The target is the co-chaperone DjlA N-terminal domain-containing protein from Bacteroidota.

Target sequence: MSSFSHIFDSGEQARQKGHFRNLVMLARVDGKVSLAENQLLKRIATKLSLTDEQVAEICENPDDYPFIPPVTREERYERFIQLIQLLGVDGNMDENETKLVRRLGIELGFTPERIDEKFPIILEHLRKGMNREEVIRIVI

Starting nanobody, numbered sequentially: QVQLVESGGGLVQVGGSLRLSCVVSGSIFIFAIMGWYRQAPGKRREMVADIDPDRSTNYAGSVKGRFTISRDNAKKTSYLQMNNVKPEDTGVYYCRLDFVIEYWGQGTQVTVSS

Predicted complex (target, then binder):
Amino acid sequence: MSSFSHIFDSGEQARQKGHFRNLVMLARVDGKVSLAENQLLKRIATKLSLTDEQVAEICENPDDYPFIPPVTREERYERFIQLIQLLGVDGNMDENETKLVRRLGIELGFTPERIDEKFPIILEHLRKGMNREEVIRIVI
Amino acid sequence: QVQLVESGGGLVQVGGSLRLSCVVSGSIFIFAIMGWYRQAPGKRREMVADIDPDRSTNYAGSVKGRFTISRDNAKKTSYLQMNNVKPEDTGVYYCRLDFVIEYWGQGTQVTVSS
């Protein structure tokens, strides 16, 4: 029954749930989730306005909330920047947030070298108040 | 659905022992911090003990040295061993699971009698 509710999600809602699901799965990849990673996932769920019921559903049934990979280079950057914005560009990112950003970049199709090059530039421009489209034009 | 079911509560004499169990339905158990909380009548719910996935533990000062929390990941079960119980230990004991959100059991009554 719960799987039917996500079928009617908007395109943006489906992408947001897929991002959260992928973050949960990436945090679990080592077979355990640190306290810091758990707290980060809590903050992300709040920023996405997910209810406790929705979080529980995604965590229990991750296959119902698939990650939709980007098709184009522009879409790859759009998704990466969107995730950086979600993780809190206007606050300082700690070591665990940075680790998850790097893991997400690799999932999106970036090399580690490309992430190390582009991530600081993206973060700098977002902190200056540039919107996602403006930042894409700078870093693509 | 994740559900937490406590058992093992009941009447115990001062100085006695009791073991509480919390069985969890759901795969998230192995990633979760498991905890035990208690609430006496007219009081706020208070932390008793917790245990993280790496089995690191924390205890309230009032139970340290008397209570032991443990977990069995294969059985998806958290335990609270209560030794040398005191009248102050009387209350409803709740199992807590924390992974992204908090999940709570319905509680099990522990009554310490002289």

All structures and effects described here are computed predictions of the binding interface, not measurements.

What does I33M/D98G do to the starting nanobody, the first baseline?

Prediction: It is expected to reduce affinity. In CDR3, Asp98 hydrogen-bonds to target Asn38 and forms a salt bridge with target Lys42, and glycine has no side chain for either job. In CDR1, Met33 loses the faint contact Ile33 has with target Leu35. The baseline stays.

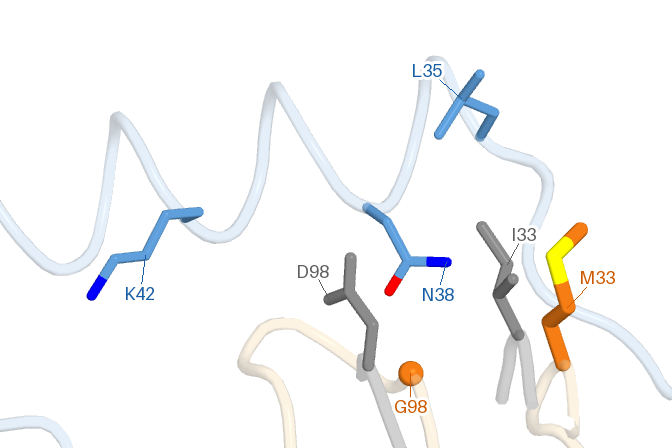
D98G and I33M near target Leu35, Asn38 and Lys42, with old side chains gray, new ones orange and target residues blue. Here and below, any dashes link polar atoms that lie close in one sampled model; a bond that most other predictions lack is treated as absent in the text.

How does G26Y/I101R fare?

Prediction: Computed binding is about the same, so neither swap is kept. Tyr26 in CDR1 rests against target Ala56 and Cys59. Arg101 in CDR3 retains isoleucine's packing on target Asp52 and Val55, adding a salt bridge to Asp52 and a hydrogen bond to the target's Leu50 backbone. Losses elsewhere, including Asp98's bond to target Asn38, may cancel these gains.

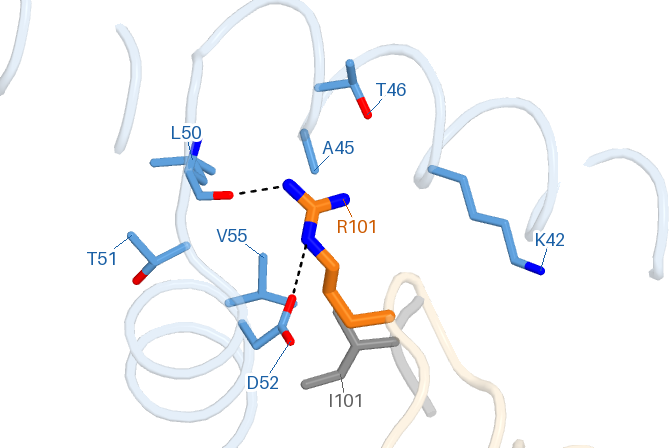
I101R beside target Ala45, Leu50, Asp52 and Val55.

What follows from G26D/F31D, both in CDR1?

Prediction: Expected affinity hardly changes, and the baseline stands. Phe31 lies across target Arg28, Gly31, Lys32 and Val33, while Asp31 covers less but forms a salt bridge with Arg28. Asp26 brings negative charge close to target Glu60, so attraction and repulsion may balance.

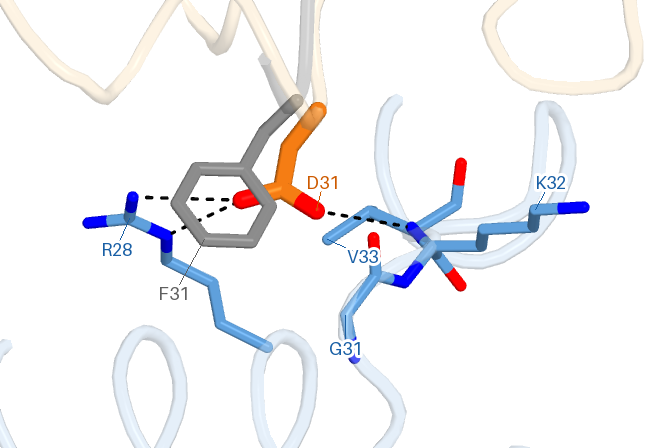
F31D with target Arg28, Gly31, Lys32 and Val33.

What about D98Y/V100I in CDR3?

Prediction: This step is expected to enhance affinity and becomes the baseline. Tyr98 trades aspartate's salt bridge and hydrogen bond for packing on target Leu35 and Asn38. Ile100 keeps valine's backbone hydrogen bond to target Asn38 and its packing on target Leu41 and Val55, while its extra carbon helps it reach target Phe20, Val24 and Lys42. Binder Arg96 also no longer sits near the like-charged Lys42. Fuller burial of nonpolar surface plausibly explains the gain.

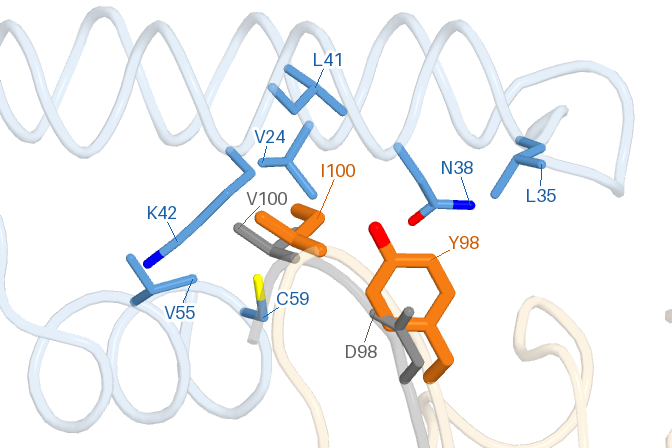
V100I and D98Y among target Val24, Leu35, Asn38, Leu41, Lys42 and Val55.

How does I28Y/I33L compare with this baseline?

Prediction: It is predicted to bind far worse and is dropped. Ile28 in CDR1 packs on target Cys59, whereas Tyr28 also hydrogen-bonds to the backbone of target Cys59 and Glu60. Leu33 still only grazes target Leu35. Meanwhile, binder Phe99 loses target Cys59 and binder Tyr103 loses target Ala56, suggesting that the larger ring disturbs CDR3's seating.

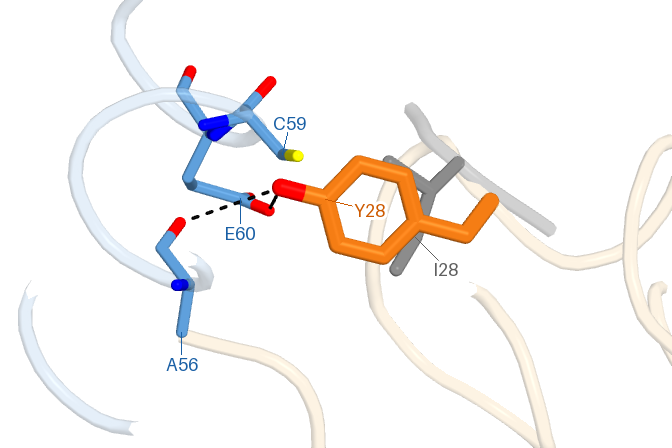
I28Y next to target Ala56, Cys59 and Glu60.

What happens with F99L/Y103G in CDR3?

Prediction: The pair comes out far behind in the prediction, with no reliable bound arrangement. In the baseline, Phe99 sits against target Val24, Arg28, Val33 and Cys59, and Tyr103 covers target Ala56. Removing both rings probably takes away too much support.

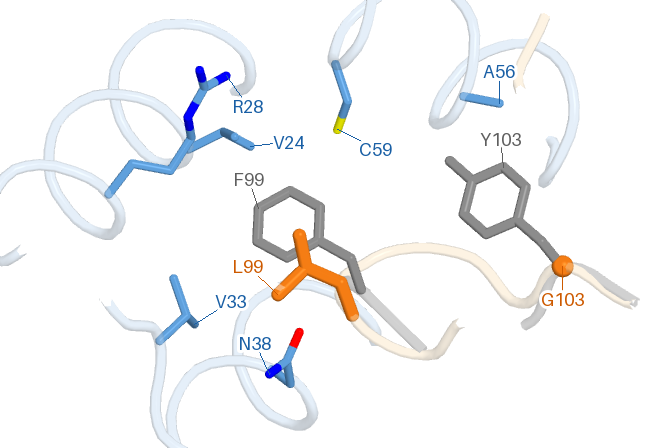
F99L and Y103G laid onto the earlier pose, near target Val24, Arg28, Val33, Ala56 and Cys59.

Where does I30R/I100V land?

Prediction: It is computed to be roughly neutral and is not carried forward. Ile30 in CDR1 only brushes target Gly31, and Arg30 finds no lasting partner. Val100 loses target Phe20 and Val24 but retains the backbone bond and the remaining packing. This hints that Tyr98 supplies much of the earlier gain, although Arg30 clouds the comparison.

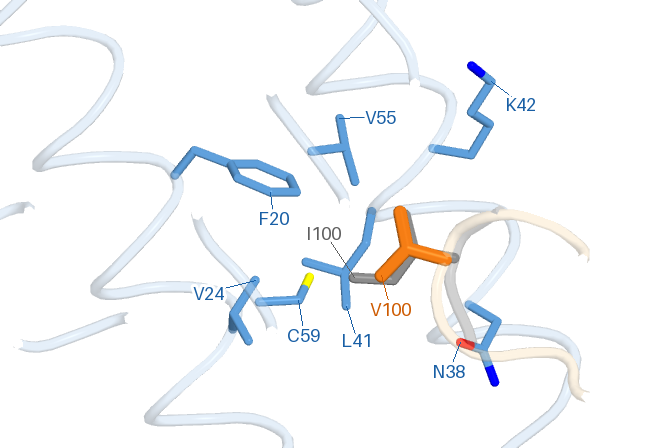
I100V among target Phe20, Val24, Asn38, Leu41 and Val55.

What is the effect of S27D/I101P?

Prediction: The step is computed to be strongly unfavorable, and the nanobody cannot be placed with confidence. Ser27 in CDR1 hydrogen-bonds through its backbone to target Glu60, which could repel an aspartate. Proline may distort CDR3 where Ile101 packs on target Asp52, Val55 and Ala56.

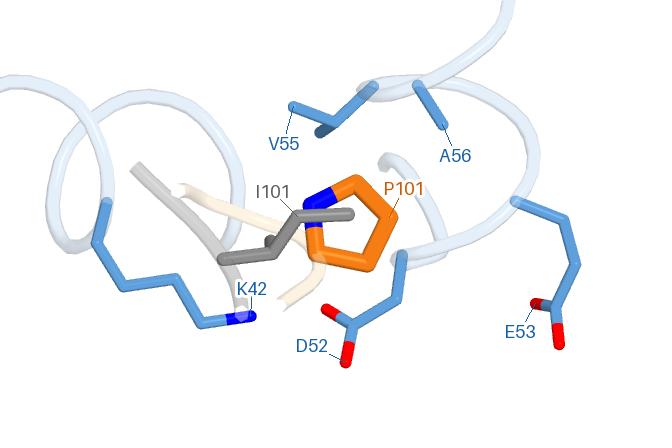
I101P laid onto the earlier pose, beside target Asp52, Val55 and Ala56.

How does the nanobody respond to I101S/Y103M?

Prediction: Affinity is expected to fall sharply. Ser101 gains a hydrogen bond to the target's Asp52 backbone but no longer reaches target Ala56, which Met103 scarcely touches. Tyr98 also loses target Leu35. The new polar contact seems a poor exchange for that packing.

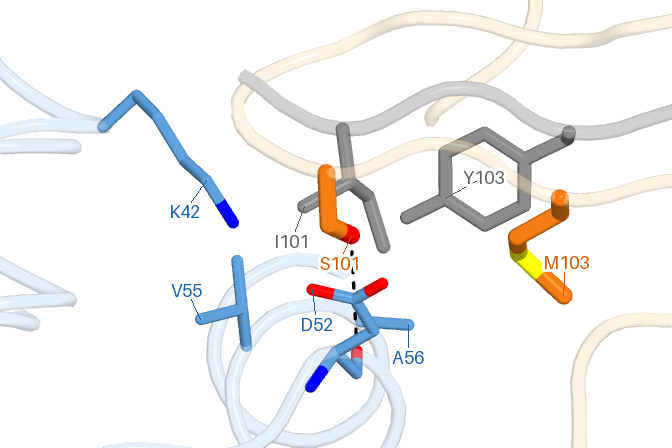
I101S and Y103M with target Asp52, Val55 and Ala56.

What comes of I28M/Y98R?

Prediction: This variant is predicted to bind much worse. Met28 keeps the contact with target Cys59 and adds target Glu60, but Arg98 only skims target Leu35 and Asn38, where the tyrosine packs. A flexible, positive side chain probably suits this patch poorly, especially with target Lys42 nearby.

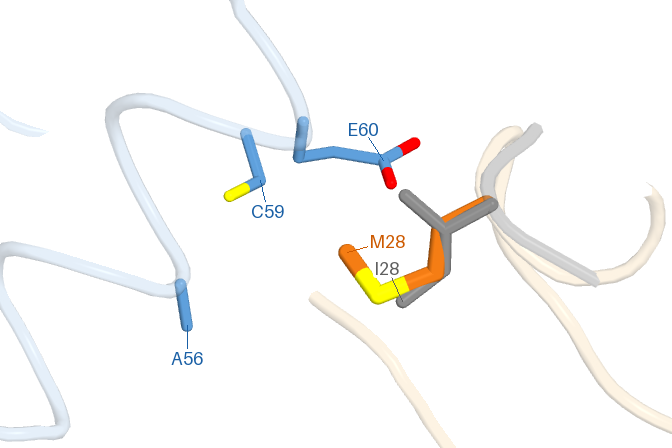
I28M beside target Ala56, Cys59 and Glu60.

What does F99Y/I100L do?

Prediction: It falls far behind in the prediction, and the nanobody docks differently. Tyr99 now meets target Pro69, while Leu100 meets target Leu26 and Ile106. The original site may not accommodate an added hydroxyl or a shifted branch, though the pair cannot show which.

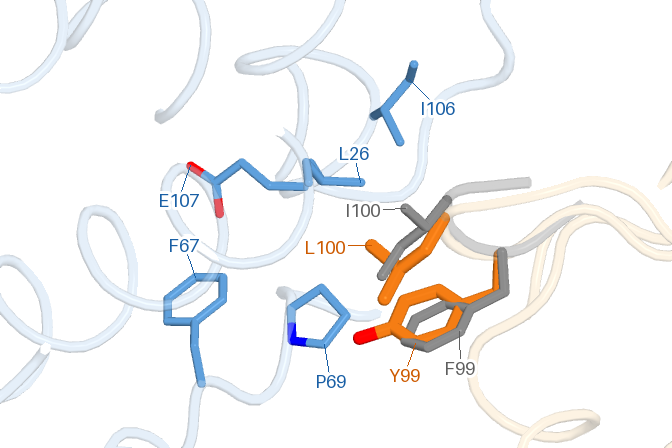
I100L and F99Y, with the old binder laid onto the new pose, near target Leu26, Pro69 and Ile106.

How does G26N/Y103F turn out?

Prediction: It is expected to reduce affinity greatly. Asn26, like glycine, has only a glancing contact with target Glu60, and Phe103 still covers target Ala56. Ile100 loses target Val24, but the contacts do not explain so large a drop.

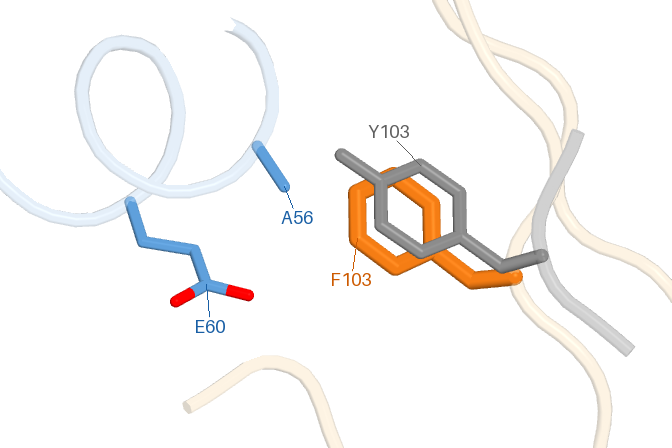
Y103F with target Ala56 and Glu60.

What about F99N/I101Y?

Prediction: The computed effect is highly unfavorable, and no dependable pose emerges. Small, polar asparagine is unlikely to replace Phe99's ring against target Val24 and Val33. Tyrosine may also fit poorly where Ile101 meets target Val55 and Ala56.

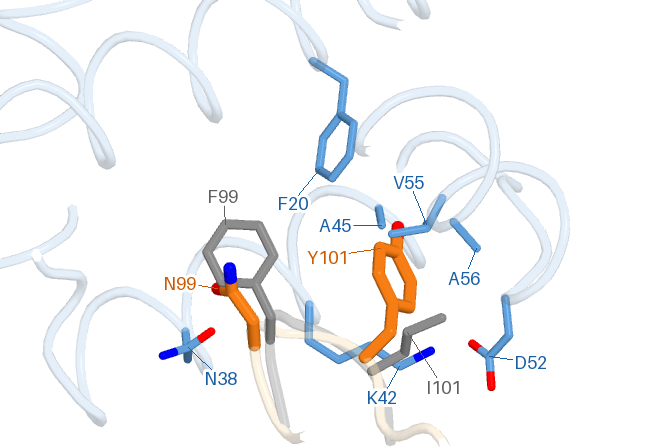
F99N and I101Y laid onto the earlier pose, near target Phe20, Asn38, Asp52, Val55 and Ala56.

Where does S27E/Y103V leave the design?

Prediction: It ends up far behind in the prediction, with a shifted pose. Glu27 keeps serine's backbone bond to target Glu60 but puts like charges together, and Val103 has no stable target contact. Phe99, Ile100 and Ile101 lose target Arg28, Val24 and Ala56, respectively. Repulsion and lost ring packing may both contribute.

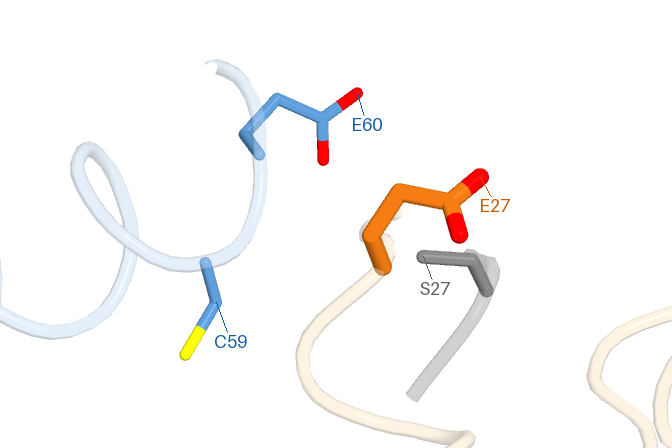
S27E beside target Cys59 and Glu60.

What results from S27H/I100Y?

Prediction: The variant is predicted to bind far worse, without a credible placement. Tyrosine is probably too bulky for Ile100's niche among target Phe20, Val24 and Leu41. His27 also enlarges the side chain beside target Glu60, so the cause remains uncertain.

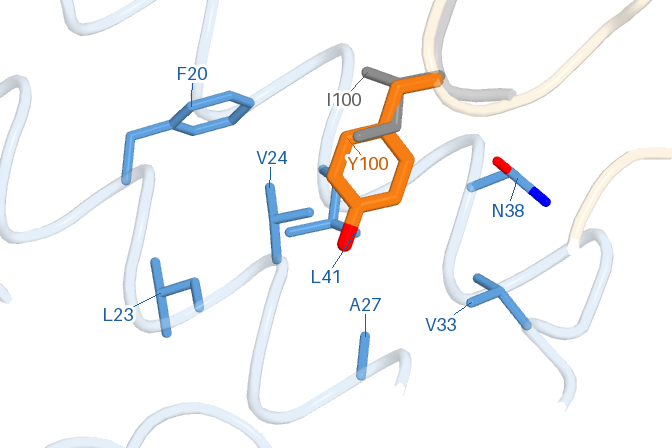
I100Y laid onto the earlier pose, among target Phe20, Leu23, Val24, Ala27 and Leu41.

How does I30R/I33Y fare?

Prediction: It comes out ahead in the prediction, and both swaps are kept. Where Ile33 only grazes target Leu35, Tyr33 packs against it and hydrogen-bonds to the backbone of target Val33 and Leu35. Ile101 also picks up target Lys42. Arg30 again has no lasting partner, so Tyr33 is the likelier contributor, though it is never tested alone.

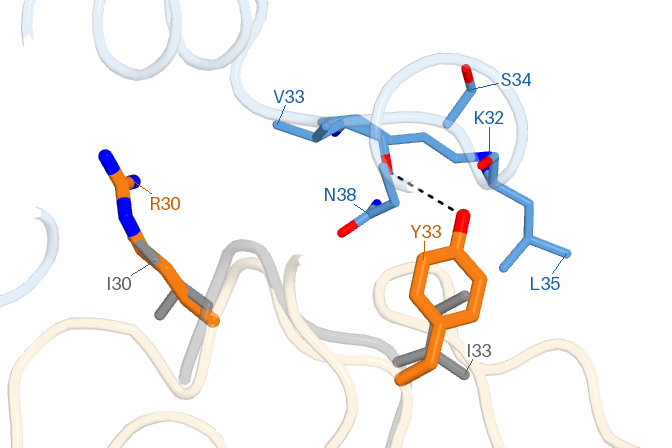
I33Y and I30R near target Lys32, Val33, Ser34 and Leu35.

The best design overall carries I30R/I33Y/D98Y/V100I. It is predicted to bind far better than the start, with moderate confidence in the modelled interface.

Final sequence: QVQLVESGGGLVQVGGSLRLSCVVSGSIFRFAYMGWYRQAPGKRREMVADIDPDRSTNYAGSVKGRFTISRDNAKKTSYLQMNNVKPEDTGVYYCRLYFIIEYWGQGTQVTVSS

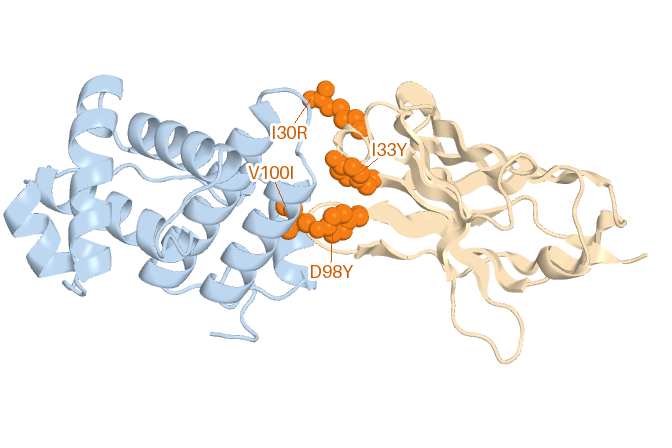
The final complex, with the target pale blue, the binder pale orange and side chains that differ from the start as orange spheres.

What does this target want from a binder?

The predictions favor a largely nonpolar CDR3 against the target's helices. That means Tyr98 on target Leu35 and Asn38, Phe99 by target Val24 and Val33, and isoleucine or valine at 100 by target Leu41 and Val55, with its backbone bonded to Asn38. Ile101 and Tyr103 cover target Ala56, although arginine at 101 appears tolerable in the starting design. In CDR1, the predictions favor Tyr33 reaching the target backbone at Val33 and Leu35, and retaining Ser27 and Ile28 near target Cys59 and Glu60.

Since swaps come in pairs, the cautions are inferences. The predictions argue against acidic residues at 27, glycine or arginine at 98, leucine or tyrosine at 100, proline at 101, and replacing Phe99 or Tyr103. They also disfavor gaining hydrogen bonds at the expense of CDR3 packing.